# Designing an antibody Fv against a sulfurtransferase TusA family protein

The target is a sulfurtransferase TusA family protein from Pseudomonadota.

Target sequence: MATGRYDRSIAMKQQFTTWWDWLLSKDVISISRELHCVELPDGEVVRVTHTVDCMDTACPRPQMAVMNMMESMEKGDVLELITDNPSAIETVPALVLVLYSEHLATIHTDDGWSIYIRKGE

Starting Fv, with heavy and light chains each numbered sequentially: VH: DVQLKQSGPGLVQPSQSLSITCTVSGFSLTSDGVHWVRQSPGKGLEWLGVIFSDGDTNYNAAFISRLTISKDNSKSQVFFKMNSLQANDTGIYYCGRDDDTGLIDYWGQGTSVTVSS VL: DIQMTQTTSSLSASLGDRVTISCRASQDINAYLNWYQQKPDGTVKLLIYYVVLLHSGVPSRFSGSGSGTDYSLTISNLEQEDIATYFCQQSRYTPLTFGGGTKLEIK

Structure prediction before any mutation:
């Protein structure tokens, strides 16, 4: 699992304060831009460009993490959301439709789930 | 079951302070935050501020000079204190739970506050 | 501050009707839009979060839609218990802000 810290200098240049920016300032949410490939259940291989680790209490509402990460992604980018929160299984696919994006797969893992989302428009 | 129960006075004299205690059950104040929102005839619903799970606070700038939100985690209580009340502070004051995302998923019953002129 | 506008302050409809309540944000809130129900006795409940997600226990006759600055709440097959005031709220930016509310009455 790749982890990393969000670049605060980019967030501090924004003119408006958001709840996401406040959460990042607490250094509790782990995000990564390390590229890697994943084979989905249908055999498609996708190149993951963004990973958010929402295991345990890192992000109590993975839906918010999806919304904020998708805001910084470009069309075609792929988000890997790692979570042990079962509410995400039903709600994230519905949410990505609102964001004009595509739910690619939900993969059950030993410790939870990995959810894959491709950024659309 | 998540519950937020509010106590405090209903009638307040002008220039006095308002104190409301929000007692929570079904969740820990070390895991979730608590917001305060009021409803008034002139301005509808107004967000007043929040105390986060870690004890940090964020206040609406319009109220920051006279509002203090604090808590006692071991007693499951959140304390709201607002000074220098005037007639336009009349309204219903609510506390509500948040998982630190700005979503108020469970609300207290409300405390009706009247500031007599 | 983000201004949230519900231009319809009051609606009257019949049991079984379908109604839609509109909400507009003064700038793009990127689907950080939530809906609350306030009953006549003052009880407030979360209905929908992030435009489309139903909160636990909310009947499926409630649904939401919208994006950017324009959002709506739809109530299908109105029931007597739906008499309430409905508020939108944005949770993208501080301070959190609410719409003025839409009071729903059943004739």
């Amino acid at each position: 699992m790749a982890t990393g810290r969000y670049d605060r200098s980019i967030a501090m240049k924004q003119q408006f304060t958001t709840w996401w920016d406040w959460l990042l300032s607490k250094d509790v949410i782990s995000i990564s831009r390390e590229l890697h490939c994943v084979e989905l259940p249908d055999g498609e291989v996708v190149r993951v460009t963004h990973t958010v680790d929402c295991m345990d209490t890192a992000c109590p509402r993975p839906q918010m993490a999806v919304m904020n990460m998708m805001e910084s992604m470009e069309k075609g980018d792929v988000l890997e959301l790692i979570t042990d929160n079962p509410s995400a299984i039903e709600t994230v696919p519905a949410l990505v439709l609102v964001l004009y994006s595509e739910h690619l797969a939900t993969i059950h893992t030993d410790d939870g789930w990995s959810i894959y989302i491709r950024k659309g428009e | 079951d998540v519950q937020l129960k509010q106590s405090g006075p209903g009638l307040v004299q002008p220039s006095q302070s308002l104190s409301i205690t929000c007692t929570v059950s079904g969740f820990s104040l070390t895991s979730d935050g608590v917001h305060w929102v009021r409803q008034s005839p002139g301005k509808g619903l107004e967000w007043l501020g929040v105390i986060f799970s870690d004890g940090d606070t964020n206040y609406n700038a319009a109220f920051i000079s006279r509002l203090t939100i604090s808590k006692d985690n071991s007693k499951s209580q959140v304390f709201f204190k607002m000074n220098s009340l005037q007639a336009n502070d009349t309204g219903i004051y609510y506390c509500g739970r948040d998982d630190d995302t700005g979503l108020i998923d469970y609300w207290g019953q409300g405390t009706s506050v009247t500031v007599s002129s | 501050d983000i201004q949230m506008t519900q231009t319809t302050s009051s609606l009257s409809a019949s049991l079984g009707d379908r109604v839609t309540i509109s909400c507009r944000a003064s700038q793009d809130i990127n689907a950080y839009l939530n809906w609350y129900q306030q009953k006549p006795d003052g009880t407030v409940k979360l209905l929908i979060y992030y435009v489309v997600l139903l909160h636990s226990g909310v009947p499926s006759r409630f649904s939401g839609s919208g994006s950017g600055t324009d959002y709506s709440l739809t109530i299908s097959n109105l029931e007597q218990e739906d008499i309430a005031t409905y508020f939108c709220q944005q949770s993208r930016y501080t301070p959190l802000t609410f719409g003025g509310g839409t009071k729903l009455e059943i004739k």

Every structure here, and the effect of every mutation, comes from computer prediction rather than measurement.

## The heavy CDR3 loop

Q: In trial 1, what does heavy T101S do?

A: Predicted binding is about the same, and the parent stays. Threonine rests against target R61 and M64. Serine gives up M64 but keeps R61 and adds a hydrogen bond to it, perhaps an even trade.

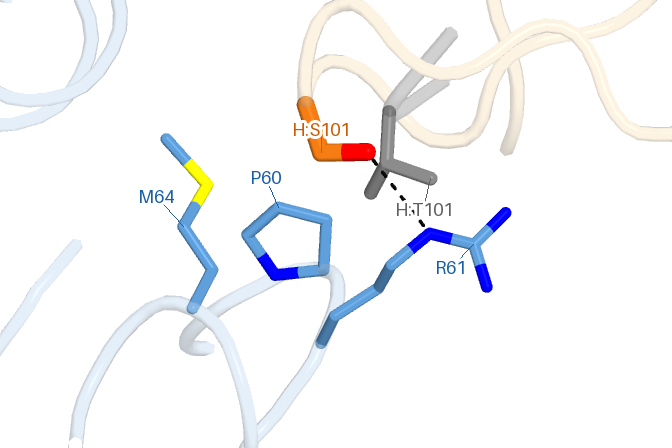
Heavy T101S is shown with the old side chain gray, the new one orange, and target P60, R61 and M64 blue. Only one of the repeated predictions is pictured each time, with dashes for its possible hydrogen bonds; only those that persist from model to model count as bonds in the text.

Q: How does heavy L103R fare in trial 2?

A: The calculation disfavors it. Neither side chain holds a steady target contact. Elsewhere, heavy W47 leaves target W19 while light Y50 gains target L95. Extra positive charge near target R61 may be unwelcome, but the contacts do not establish this.

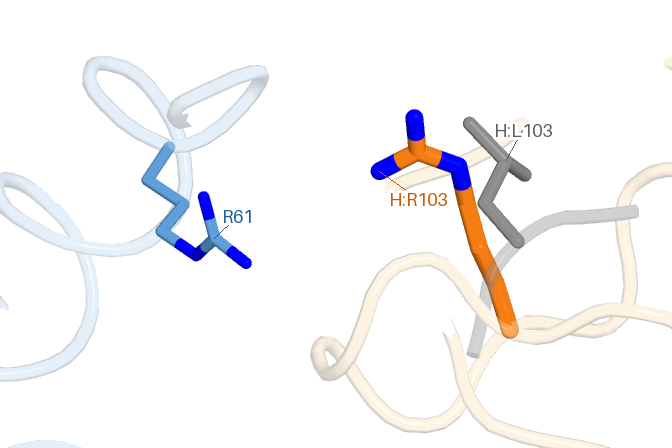
Heavy L103R is shown with target R61.

## Light CDR2 and heavy CDR3

Q: What follows from light L53V in trial 3?

A: The modelled interaction gets stronger, and this design becomes the parent. Both residues touch target T91. The shorter valine may let its neighbors settle closer: light Y49 gains a hydrogen bond to target R61, light Y50 meets the same arginine, and light N30 bonds to the backbone of target M67.

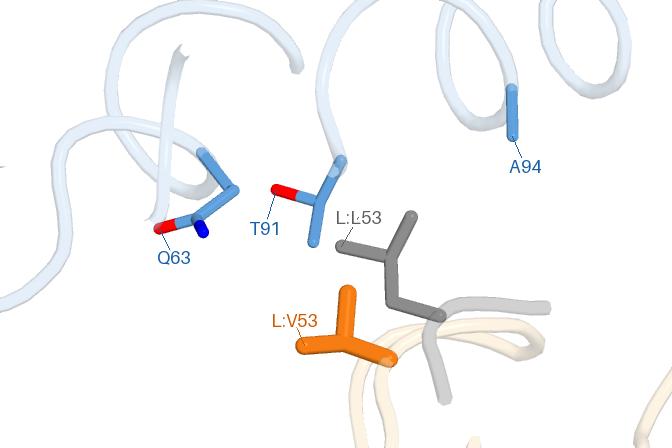
Light L53V appears with target Q63, T91 and A94.

Q: Trial 4 makes heavy D100N. What happens?

A: It is a predicted gain and is carried forward. Aspartate touches target W22, while asparagine reaches both W22 and L23. A neutral amide plausibly suits these hydrophobic side chains better than a charge. The pose also shifts, bringing heavy D54 against target W22 and undoing the new light N30 and Y50 contacts, so the cause may not be purely local.

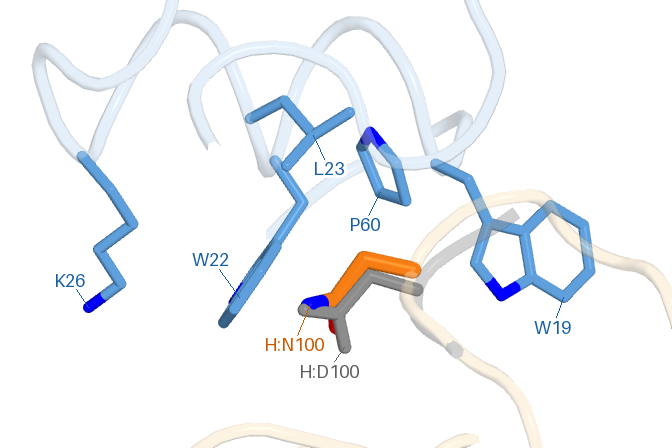
Heavy D100N is drawn with target W19, W22, L23, K26 and P60.

Q: What is the effect of light Y50I in trial 5?

A: It gives a much poorer predicted binder. Tyrosine spans target Q63, M64 and M67 along a helix, whereas isoleucine misses M64. The pose shifts, and heavy D98 loses its hydrogen bond to target W19. A broad ring seems to cover this surface better than a branched chain.

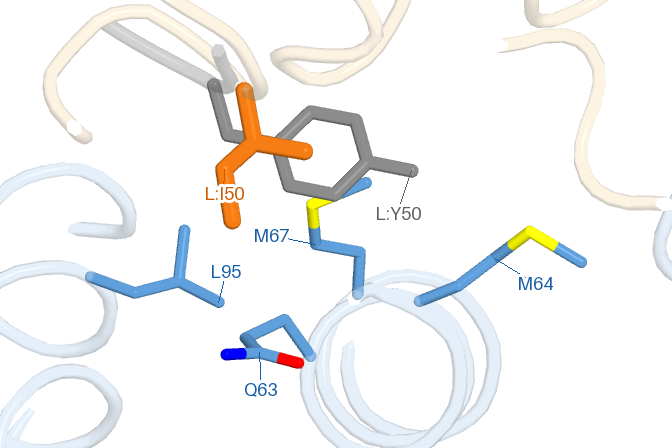
Light Y50I is shown with target Q63, M64, M67 and L95.

## Heavy CDR2 and the CDR3 loops

Q: How does heavy T57S compare with the parent in trial 6?

A: The modelled interaction gets weaker. Threonine only grazes target Q14, serine has no lasting contact, and heavy D54 slips off target W22. These small differences do not clearly explain the result.

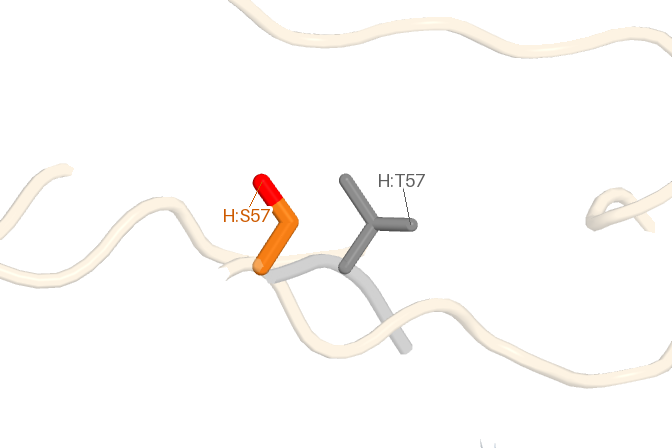
Heavy T57S is shown with no target residue near enough to draw.

Q: What does light Y93P bring in trial 7?

A: The calculation favors it, making it the new parent. Tyrosine has no steady contact, and proline merely brushes target T17 and T18. However, light T94 gains a backbone-to-backbone hydrogen bond with target T17, and heavy N58 bonds to the backbone of target F16. Proline restricts backbone motion and may hold the loop in a shape suited to this pairing.

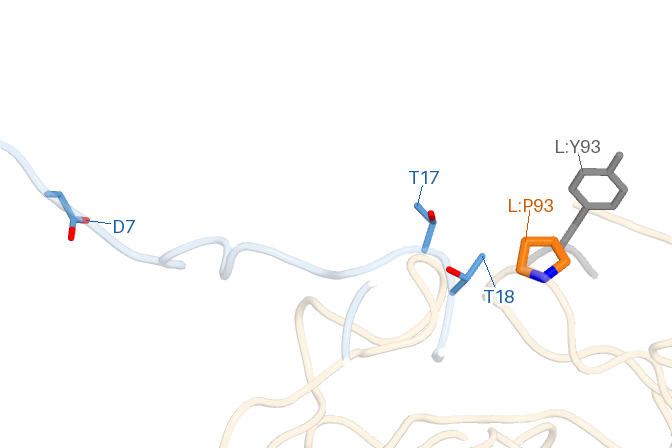
Light Y93P appears with target D7, T17 and T18.

Q: Trial 8 repeats heavy T101S on this parent. What is the result?

A: This time it is a predicted loss. Threonine now lies against target P60, R61 and M64. Serine bonds to the R61 backbone but stays packed only against M64. Threonine's methyl group apparently matters more here than in the starting design, so a mutation's effect can depend on its parent.

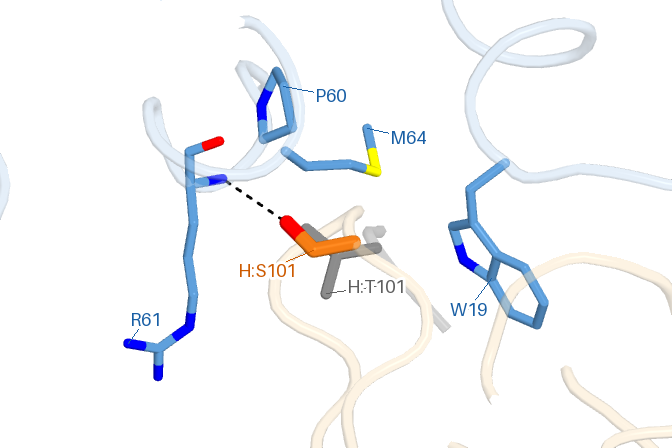
Heavy T101S is drawn with target W19, P60, R61 and M64.

## The light-chain loops

Q: What happens with light V53L in trial 9?

A: The modelled interaction gets much weaker. Leucine keeps target T91 and adds Q63, but light Y49 lets go of target R61, and light V52 loses target A94. As in trial 3, the light Y49 hydrogen bond accompanies valine, suggesting that leucine's bulk displaces its neighbors.

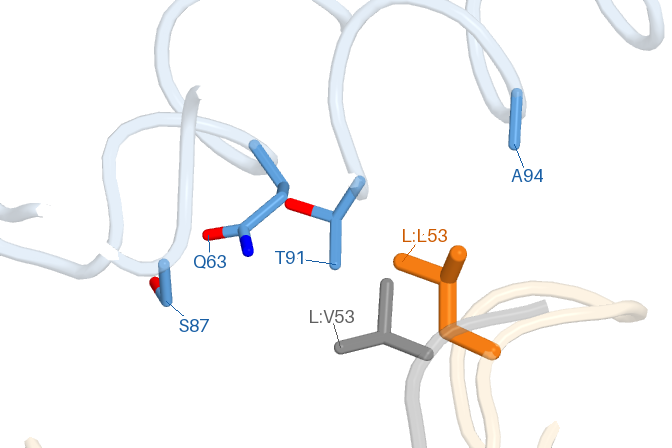
Light V53L is shown with target Q63, S87, T91 and A94.

Q: How does the calculation treat light Y32K in trial 10?

A: It disfavors the mutation. Both residues touch target M67, but lysine replaces a hydrogen bond to target N68 with a salt bridge to E71. Heavy D54 and D98 also lose packing against the target, and the new charge pair seems insufficient compensation.

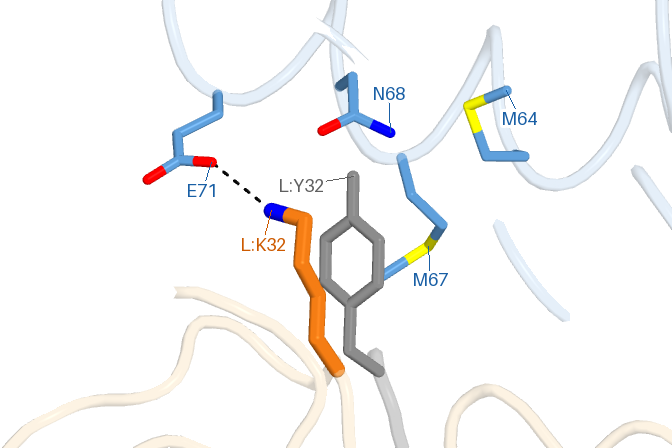
Light Y32K appears with target M64, M67, N68 and E71.

Q: What comes of light T94Y in trial 11?

A: A large predicted loss follows. Tyrosine retains the backbone bond to target T17 and the contact with W19, and adds F16. Yet target W19 loses its contact with light L96 and its hydrogen bond with heavy D98. The larger ring probably disturbs the pocket around that tryptophan.

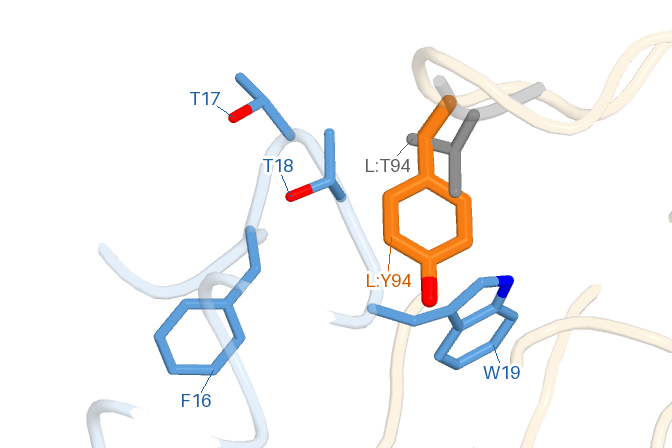
Light T94Y is drawn with target F16, T17, T18 and W19.

Q: Trial 12 makes light Y50T. How does it fare?

A: This is a far poorer predicted binder. Of target Q63, M64 and M67, threonine reaches only M67, and light V52 loses target L95. Together with isoleucine in trial 5, this suggests that smaller side chains, polar or not, cannot replace the ring.

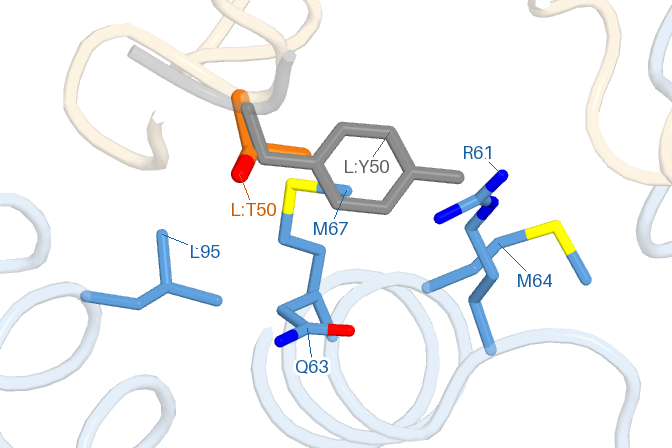
Light Y50T is shown with target R61, Q63, M64, M67 and L95.

Q: What does light R92H do in trial 13?

A: It weakens the modelled interaction. Arginine forms a salt bridge with target E71, while the shorter, mostly neutral histidine leans on target T18 instead. Losing the charge pair is the likely cost.

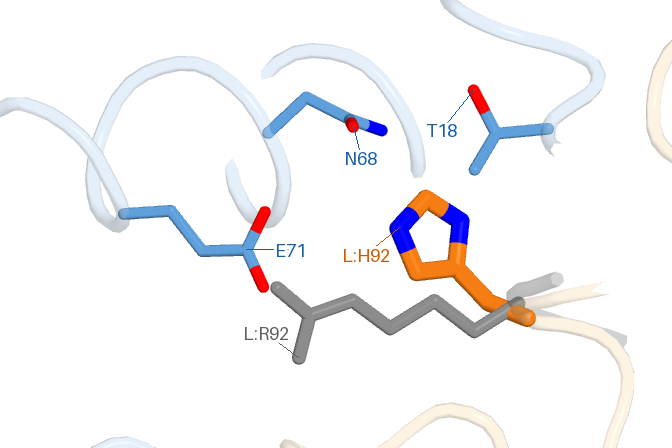
Light R92H appears with target T18, N68 and E71.

## The heavy-chain loops

Q: What is the outcome of heavy D98A in trial 14?

A: The calculation strongly disfavors it. Aspartate sits against target W19 and hydrogen-bonds to it, and alanine does neither. Tryptophan's ring NH is a hydrogen-bond donor, so this largely hydrophobic pocket appears to need an acceptor too.

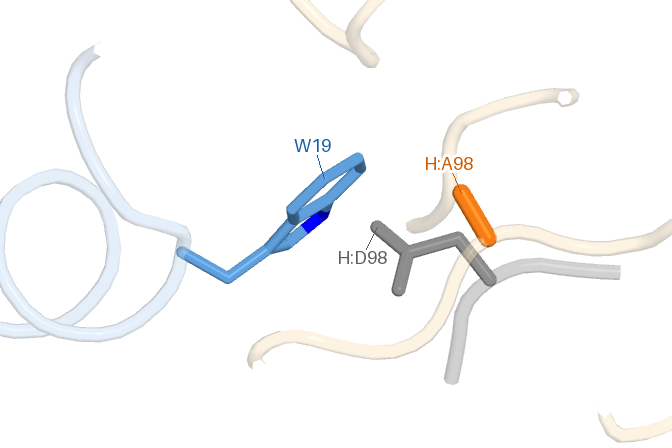
Heavy D98A is drawn with target W19.

Q: How does heavy T57P compare in trial 15?

A: Predicted binding is essentially unchanged, so the parent is retained. Threonine and proline both just skim target Q15. The contacts leave open why proline is tolerated when serine was disfavored in an earlier parent.

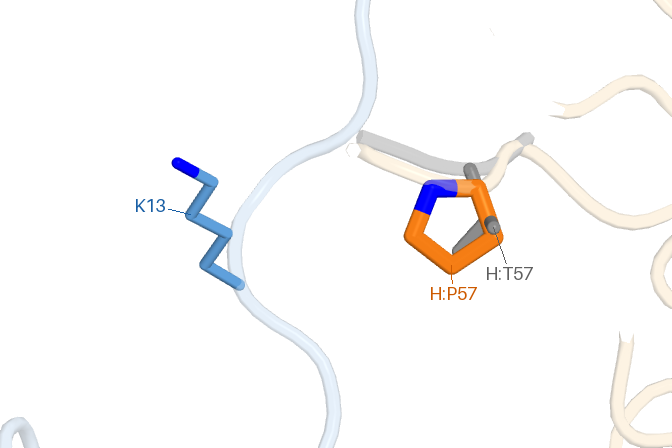
Heavy T57P is shown with target K13.

Q: What follows from heavy N100D in trial 16?

A: The result is a predicted loss. Both residues touch target W22. With aspartate, heavy D54 and D98 lose packing on the helix carrying it, although heavy F52 and N58 gain target F16. This agrees with trial 4 in suggesting that a neutral residue fits better here.

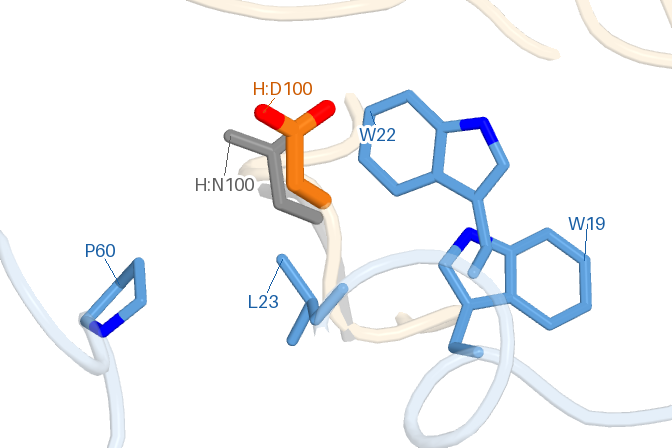
Heavy N100D appears with target W19, W22, L23 and P60.

## The whole interface

The best design carries light L53V + heavy D100N + light Y93P. It is a far better predicted binder than the start, and its interface is modelled with confidence.

Final sequence: VH: DVQLKQSGPGLVQPSQSLSITCTVSGFSLTSDGVHWVRQSPGKGLEWLGVIFSDGDTNYNAAFISRLTISKDNSKSQVFFKMNSLQANDTGIYYCGRDDNTGLIDYWGQGTSVTVSS VL: DIQMTQTTSSLSASLGDRVTISCRASQDINAYLNWYQQKPDGTVKLLIYYVVVLHSGVPSRFSGSGSGTDYSLTISNLEQEDIATYFCQQSRPTPLTFGGGTKLEIK

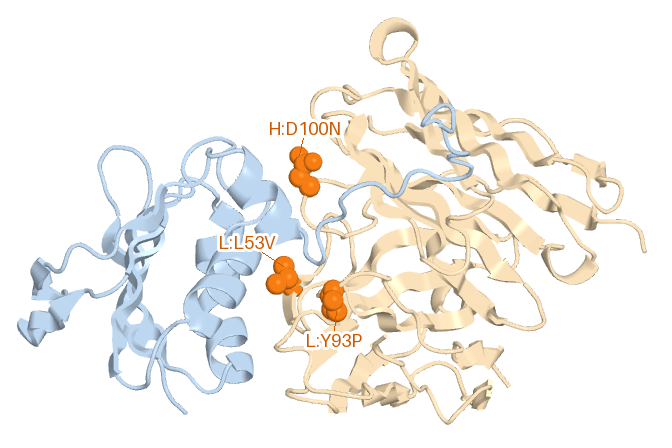
The final complex shows the target in pale blue and the binder in pale orange, with side chains that differ from the start as orange spheres.

The predictions favor enclosing target W19 with heavy H35, V50 and F52 and light T94 and L96, with heavy D98 supplying a hydrogen bond. Nearby, they prefer neutral asparagine at heavy 100 against target W22, and proline at light 93 beside the backbone pairing with target T17.

Along the target helix from Q63 to E71, they favor broad tyrosine rings at light 50 and 32 and a long, positive arginine at light 92. Target R61 pairs with acidic heavy D99 and D105, neither of which is varied here. Threonine at heavy 101 packs against that arginine, and compact valine at light 53 seems to help light Y49 reach it.

The calculations argue against shrinking light Y50, stripping the acceptor from heavy D98, adding bulk at light 53 or 94, and introducing aspartate at heavy 100 or arginine at heavy 103. A new contact, even a salt bridge, can come with a predicted loss when established contacts elsewhere give way.